Engineer: How does a nanobody grip a helical surface that has exposed aromatic rings at one end and charged side chains at the other? That is the problem posed by this DUF3284 domain-containing protein from Enterococcus cecorum.

The target is: MKVTRTIPVTSDEFYDCIENEVMQHAQSKKIHSGLTYNILNKKSGINTTIHIIEYTRHQCYSFTFSSLSENITISYHTEETEDGLKIKMEQIIDGYETKKMNKIFKWFSDGVYLGRMTDTIFEMQKKIEKQRKVV

The starting nanobody is: QVQLVESGGGLVQAGGSLRLSCAASGYTFSILEMGWFRQAPGKEREGVAAMDTSDGTTLYADSVKGRFTISRDKGKNTVYLQMDSLKPEDTATYYCAALVSVGRYTYKTHWGQGTQVTVSS

Folding the sequences together gives this model.
Amino acid sequence: MKVTRTIPVTSDEFYDCIENEVMQHAQSKKIHSGLTYNILNKKSGINTTIHIIEYTRHQCYSFTFSSLSENITISYHTEETEDGLKIKMEQIIDGYETKKMNKIFKWFSDGVYLGRMTDTIFEMQKKIEKQRKVV
Amino acid sequence: QVQLVESGGGLVQAGGSLRLSCAASGYTFSILEMGWFRQAPGKEREGVAAMDTSDGTTLYADSVKGRFTISRDKGKNTVYLQMDSLKPEDTATYYCAALVSVGRYTYKTHWGQGTQVTVSS
């Protein structure tokens, strides 16, 4: 599944947001391919494993996360434009395309995931905007 | 929270017709898609008909195409399922579903409680 959004942030702001998130959890000062770390949700007790596939600042960020029975690969490809940062987000849900669903079930299911992908981009924008106000 | 209420189920002879209604209530929500699903005993729930609430685009399961028609009241969050030429195989609990956005953050499918449709031979 793919969504594209242009948001009014800089590439530096976007990638700083990613690096701050990773460094907070991974106890690493540098993001690199192959970096693996865990995030524990203290409320649910659920452990999520993050595995970074590719990181090229100002170009792309790709990772897999695994939680319970879910295994999802997320990719961001970015380009600065006159109107802001153009973000192409791709999500691959393991087993999703081989899942037997009638076309109506799939239509509703796709709508849920596409909406949540869009929300993720706007949450990142909101986080960046909040950091601007602190500085 | 969105609440979906189905009505219009019942017992009907084969070849007969029924009209199901689903009223969506609750405020501060955007409904993006509405539709009908069904589940017969011992079977998985399957989609029957759906509609995009913005442009009215419809989609039907092959098993009901030409016999069932989804429609809506403009200006209301109510959808209908007109079921014609009913067969015993259409016997199921019918559920209304809505894809809902609450602000820009929460997308999920809401389900009604279901209404029973029984088609006798």

Analyst: Every structure and binding effect here is computed, not measured. Numbering runs sequentially along each chain, with no antibody scheme. The binder's framework, CDR1 and CDR2 meet the target from Asn102 to Phe108, while CDR3 follows the helix toward Glu123. Each mutant is compared with the reference, the best design so far.

Engineer: What do E33K in CDR1 and R104I in CDR3 do?

Analyst: Predicted binding is much stronger, and this becomes the reference. Lys33 lies against the target's Trp107 and Phe108, as the glutamate did. Binder Arg104 only grazed Asp119 and Lys126, whereas isoleucine rests on Glu123. Next door, binder Tyr105 gains contact with Thr120 and a backbone hydrogen bond to Arg116. CDR3 may be better seated, though either change could be responsible.

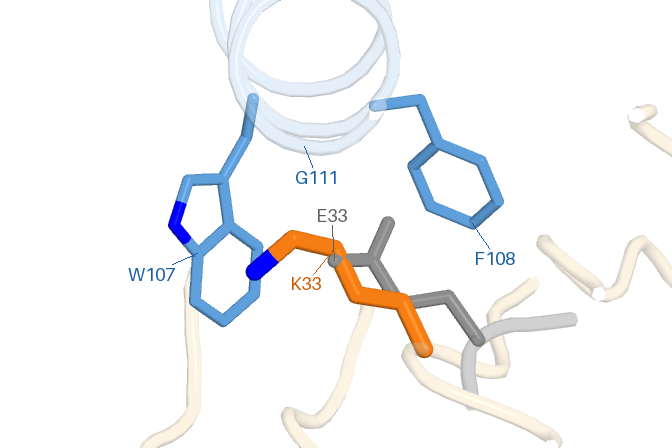
E33K beside target Trp107, Phe108 and Gly111, with the old side chain gray, the new one orange and the target's residues blue. Dashes in these pictures mark polar contacts in a single prediction; the text follows the consensus of the predictions, so the two can differ.

Engineer: And S101N, V102D and K108N, all in CDR3?

Analyst: The mutant comes out ahead in the prediction and is carried forward. None of these positions touches the target steadily, before or after. Binder Ala50 gains the target's Phe108 and Tyr105 loses its packing against Arg116, but the contacts do not explain the improvement.

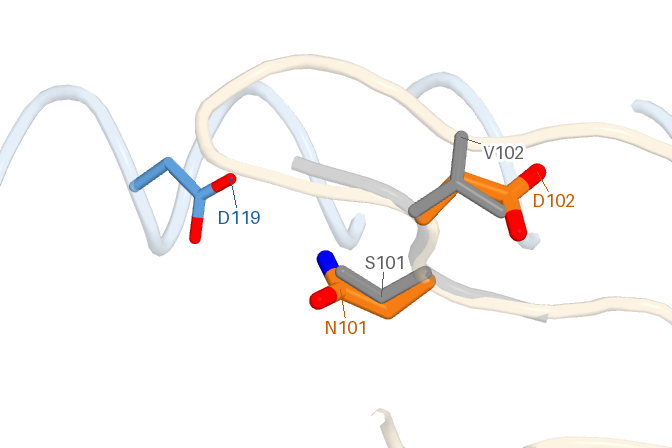
S101N and V102D, shown with target Asp119.

Engineer: What about L59I in CDR2 with T109I in CDR3?

Analyst: Predicted affinity rises, making this the reference. Ile59 keeps leucine's contacts with the target's Lys103, Ile104 and Trp107. Binder Thr109 touched only Phe108, while isoleucine also reaches Phe105. A larger nonpolar side chain plausibly suits those rings, although the two changes are not separated. Binder Tyr105 gives up its hydrogen bond to Arg116.

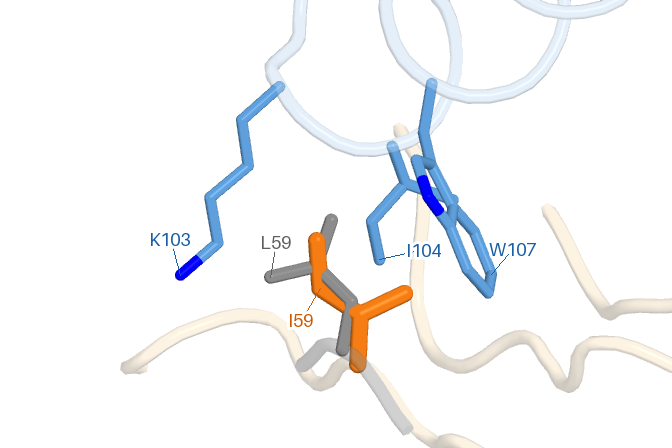
L59I beside target Lys103, Ile104 and Trp107.

Engineer: Suppose we make K33R, A50V in CDR2, and Y107F in CDR3?

Analyst: Predicted binding is weaker. Arg33 adds a hydrogen bond to the backbone of target Trp107, and Val50 reaches target Ile104, but the framework loses contacts with Asn102 and Ile104. Binder Phe107 still covers Val112, Gly115, Arg116 and Asp119, yet lacks tyrosine's hydrogen bonds to Asp119 and the Gly115 backbone. The missing hydroxyl may be part of the cost.

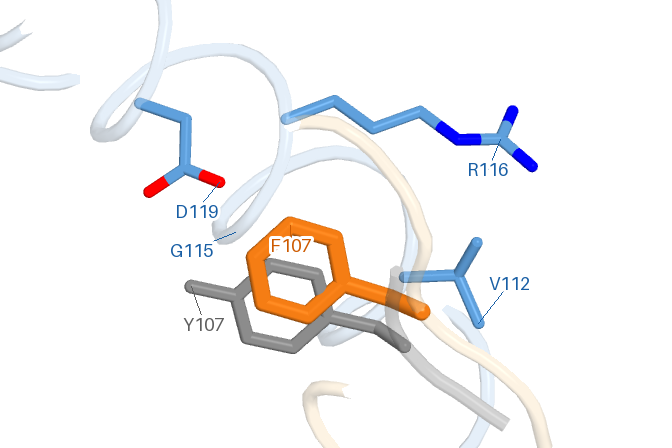
Y107F beside target Val112, Gly115, Arg116 and Asp119.

Engineer: How about A98L and Y107Q in CDR3?

Analyst: That pair is predicted to destabilize the complex greatly. Binder position 98 only brushes Phe108 either way. Gln107 retains just Gly115 from the tyrosine's broad footprint and loses its hydrogen bonds. A flexible amide is probably a poor substitute for a ring lying along the helix.

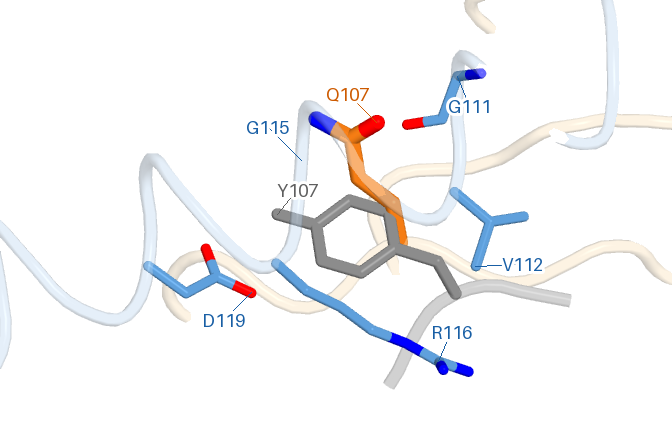
Y107Q beside target Gly111, Val112, Gly115, Arg116 and Asp119.

Engineer: What follows from K33D, A50V and, in CDR3, A97G?

Analyst: Predicted affinity falls sharply. Asp33 still meets the target's Trp107 and Phe108, Val50 again adds Ile104, and position 97 remains marginal. Binder Tyr107, though unchanged, loses its hydrogen bonds and its contact with Arg116. A short carboxylate may sit poorly against aromatic rings, but no single change can be blamed.

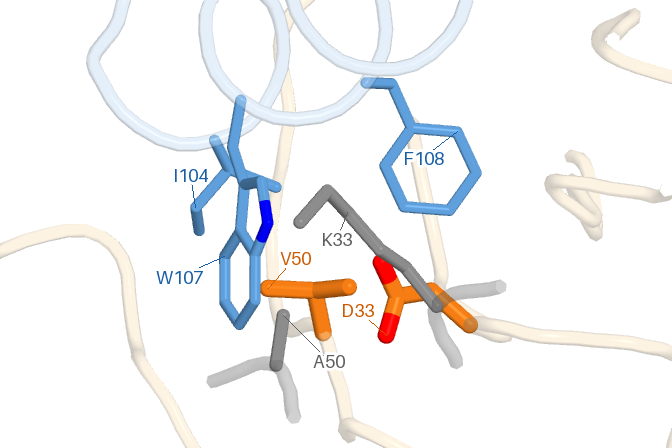
A50V and K33D beside target Ile104, Trp107 and Phe108.

Engineer: And K33P, A50Y and I109L together?

Analyst: They come out far behind in the prediction, with no trustworthy pose from which to read new contacts. In the reference, all three positions touch the target's Phe108. Proline could distort CDR1 and tyrosine could crowd the space alanine occupied, but that is conjecture.

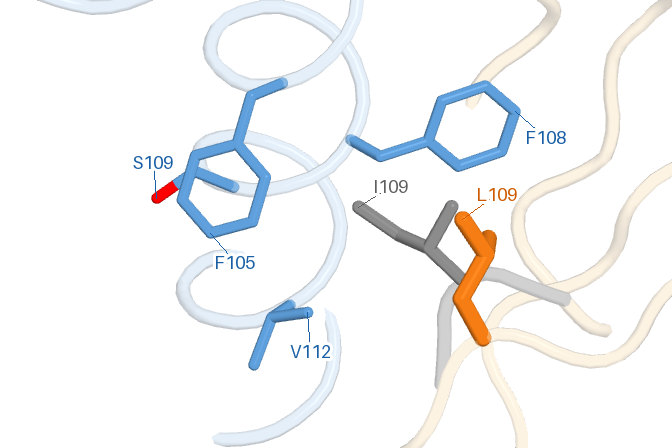
I109L with target Phe105, Phe108, Ser109 and Val112.

Engineer: What of T57V in CDR2, with G103N and I109V in CDR3?

Analyst: The prediction puts this mutant behind. Binder positions 57 and 103 still only skim Trp107 and Asp119, respectively. Val109, one carbon smaller than isoleucine, keeps the target's Phe108 but lets go of Phe105, as does framework Trp111. Poorer coverage of that ring may outweigh new CDR3 contacts with Asp119 and Arg116.

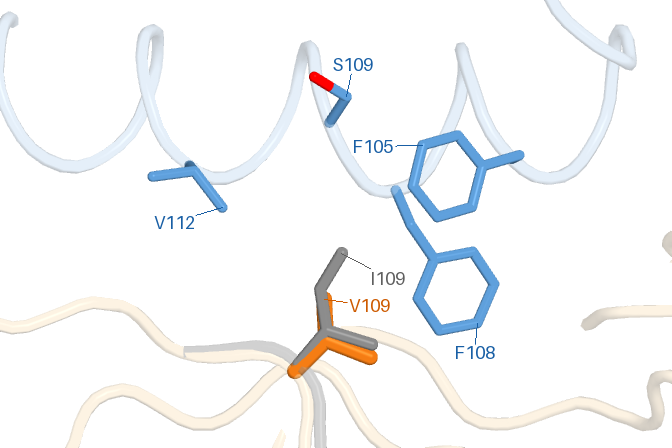
I109V beside target Phe105, Phe108, Ser109 and Val112.

Engineer: What happens with L99I, Y105M and Y107H in CDR3?

Analyst: Binding is predicted to be much weaker. Ile99 keeps leucine's contacts with Phe108, Gly111 and Val112. Binder Met105 abandons Asp119, Thr120 and Glu123 for Phe122. His107 still hydrogen-bonds to Gly115 and Asp119, but its packing shrinks to Gly115, suggesting that polar contacts alone cannot replace the tyrosines' coverage.

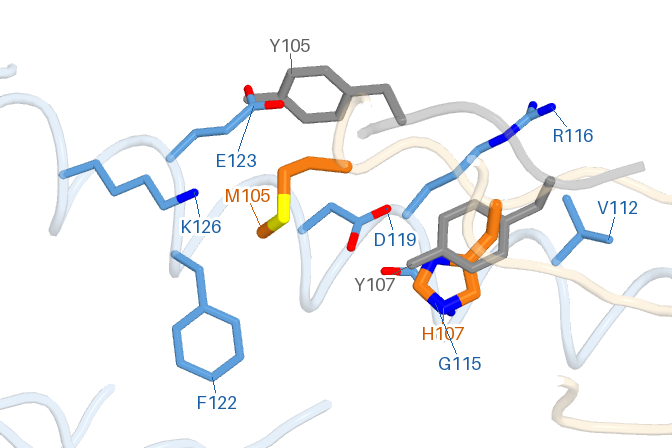
Y107H and Y105M with target Val112, Gly115, Arg116, Asp119, Phe122, Glu123 and Lys126.

Engineer: And D52P in CDR2 with Y107L?

Analyst: There is a large fall in predicted affinity. Pro52 touches the target's Trp107, as aspartate did. Binder Leu107 contacts only Gly115 and has no side-chain group for hydrogen bonding. Being hydrophobic seems insufficient here, though proline may also contribute.

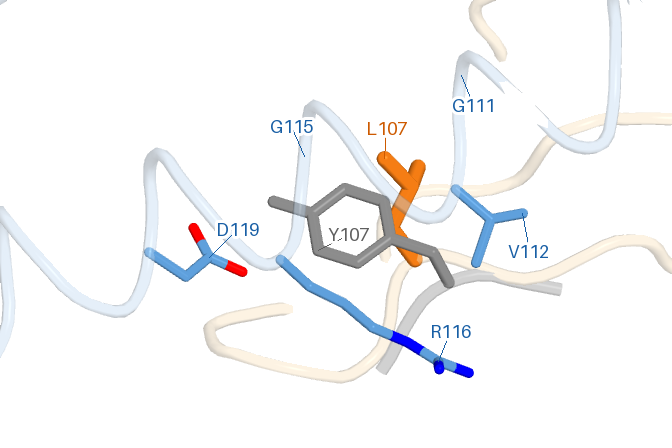
Y107L beside target Gly111, Val112, Gly115, Arg116 and Asp119.

Engineer: What if I104R restores the original arginine, alongside Y107Q?

Analyst: The mutant lands far behind in the prediction. Binder Arg104 gives up Glu123 and hardly reaches Asp119, so no salt bridge repays the loss. Gln107 now hydrogen-bonds to Asp119 and, through the backbone, to Arg116, but again lies against Gly115 alone.

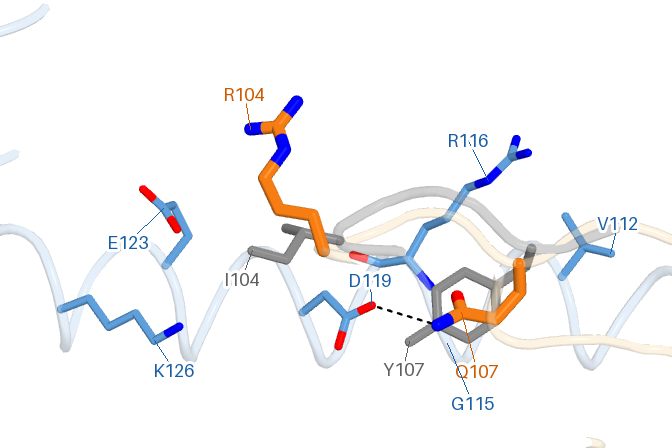
Y107Q and I104R with target Val112, Gly115, Arg116, Asp119, Glu123 and Lys126.

Engineer: How do L99I and G103R fare?

Analyst: They are predicted to destabilize the complex substantially. Ile99 holds Phe108 and Val112 but loses Gly111. Binder Gly103 grazed Asp119, while arginine finds no steady partner. Beside it, binder Ile104 leaves Glu123, and Tyr105 loses Thr120 and its backbone bond to Asp119. Either change might have shifted the loop.

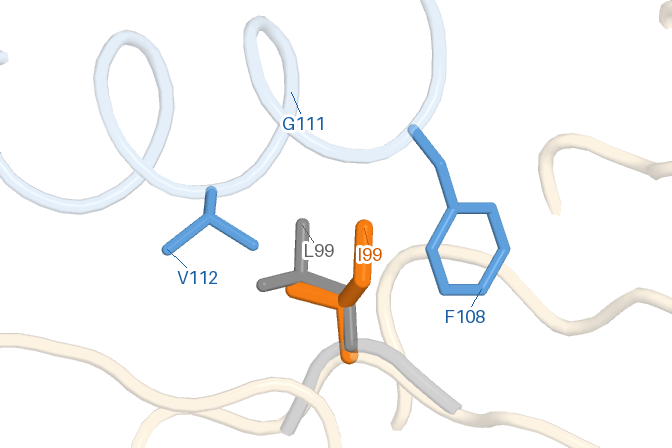
L99I beside target Phe108, Gly111 and Val112, with the old binder laid onto the new pose.

Engineer: What about D52R with Y105L?

Analyst: Predicted binding is far weaker. Arg52 stays against the target's Trp107. Binder Leu105 keeps only Glu123, losing Thr120 and Asp119, backbone bond included. The target's Phe105 also slips away from binder Ile109 and Trp111, so the disturbance appears to spread beyond the changed residues.

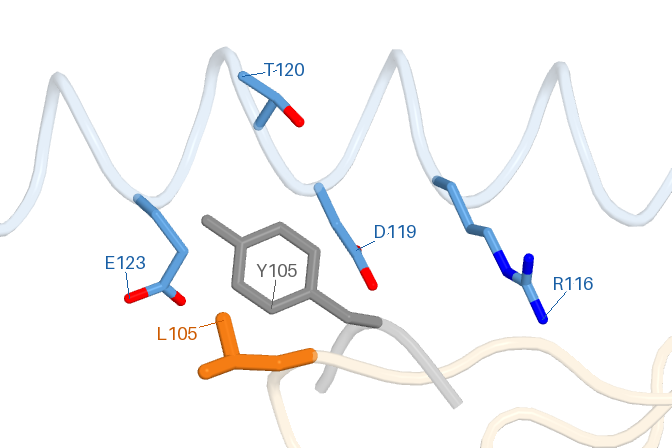
Y105L beside target Arg116, Asp119, Thr120 and Glu123.

Engineer: And L99A, I104P and Y105F?

Analyst: Predicted affinity falls steeply. Binder Phe105 preserves the tyrosine's contacts, but Ala99 no longer reaches Gly111 or Val112, and Pro104 trades Glu123 for a glancing touch on Asp119. Those losses look likelier causes than the missing hydroxyl.

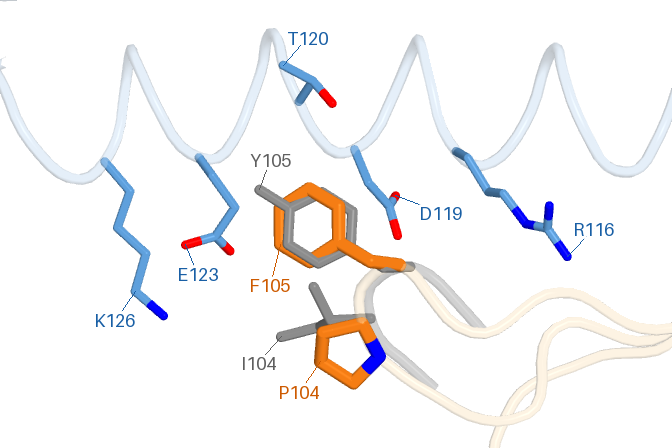
Y105F and I104P with target Arg116, Asp119, Thr120, Glu123 and Lys126.

Engineer: What do K33R, L99A and Y105F give?

Analyst: This mutant comes out well behind in the prediction, and its pose is too uncertain to interpret. Trimming binder Leu99 could leave a gap over Phe108, Gly111 and Val112, but the cause is unresolved.

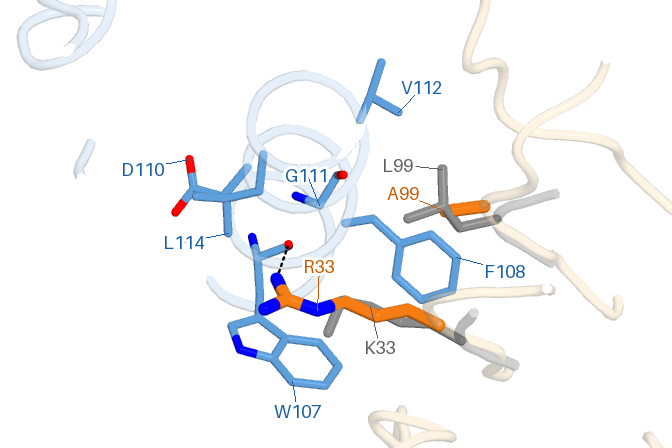
K33R and L99A with target Trp107, Phe108, Asp110, Gly111, Val112 and Leu114.

Engineer: And T57R with Y107R?

Analyst: Predicted binding is considerably weaker. Arg57, like threonine, scarcely meets the target's Trp107. Binder Arg107 forms a salt bridge with Asp119 and keeps the Gly115 hydrogen bond, yet its packing narrows to Gly115. The target's Phe105 again loses binder Ile109 and Trp111. The charge pair apparently does not compensate.

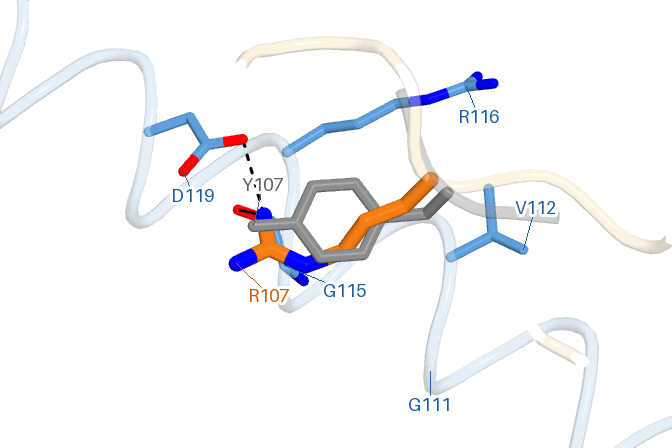
Y107R beside target Gly111, Val112, Gly115, Arg116 and Asp119.

Engineer: Which design is best overall?

Analyst: The one carrying E33K, L59I, S101N, V102D, R104I, K108N and T109I. Its modelled interface is confident, and its predicted binding is much stronger than at the start.

Its sequence is: QVQLVESGGGLVQAGGSLRLSCAASGYTFSILKMGWFRQAPGKEREGVAAMDTSDGTTIYADSVKGRFTISRDKGKNTVYLQMDSLKPEDTATYYCAALVNDGIYTYNIHWGQGTQVTVSS

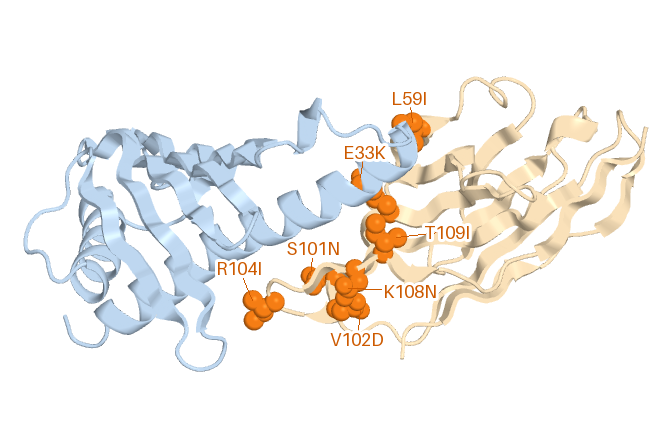
The final complex, with the target pale blue, the binder pale orange and side chains that differ from the start as orange spheres.

Engineer: So what does this target want from a binder?

Analyst: The predictions favor largely nonpolar cover for the target's Ile104, Phe105, Trp107 and Phe108, supplied by binder Phe37, Ile59, Leu99, Ile109 and Trp111, with lysine at 33 and a small alanine at 50. At the edge, binder Gly47 and Tyr60 make backbone hydrogen bonds to Asn102 and Lys103, and Asp62 pairs with Lys103.

Along the helix, they favor tyrosine at binder position 107, which combines broad coverage with hydrogen bonds to Gly115 and Asp119. They also favor an aromatic ring at 105, over Asp119, Thr120 and Glu123, and isoleucine at 104. They argue against replacing Tyr107, shrinking Leu99 or Ile109, introducing proline at contact positions, or trading packing for an arginine near the target's acids. Because the changes came in groups, each preference remains an inference.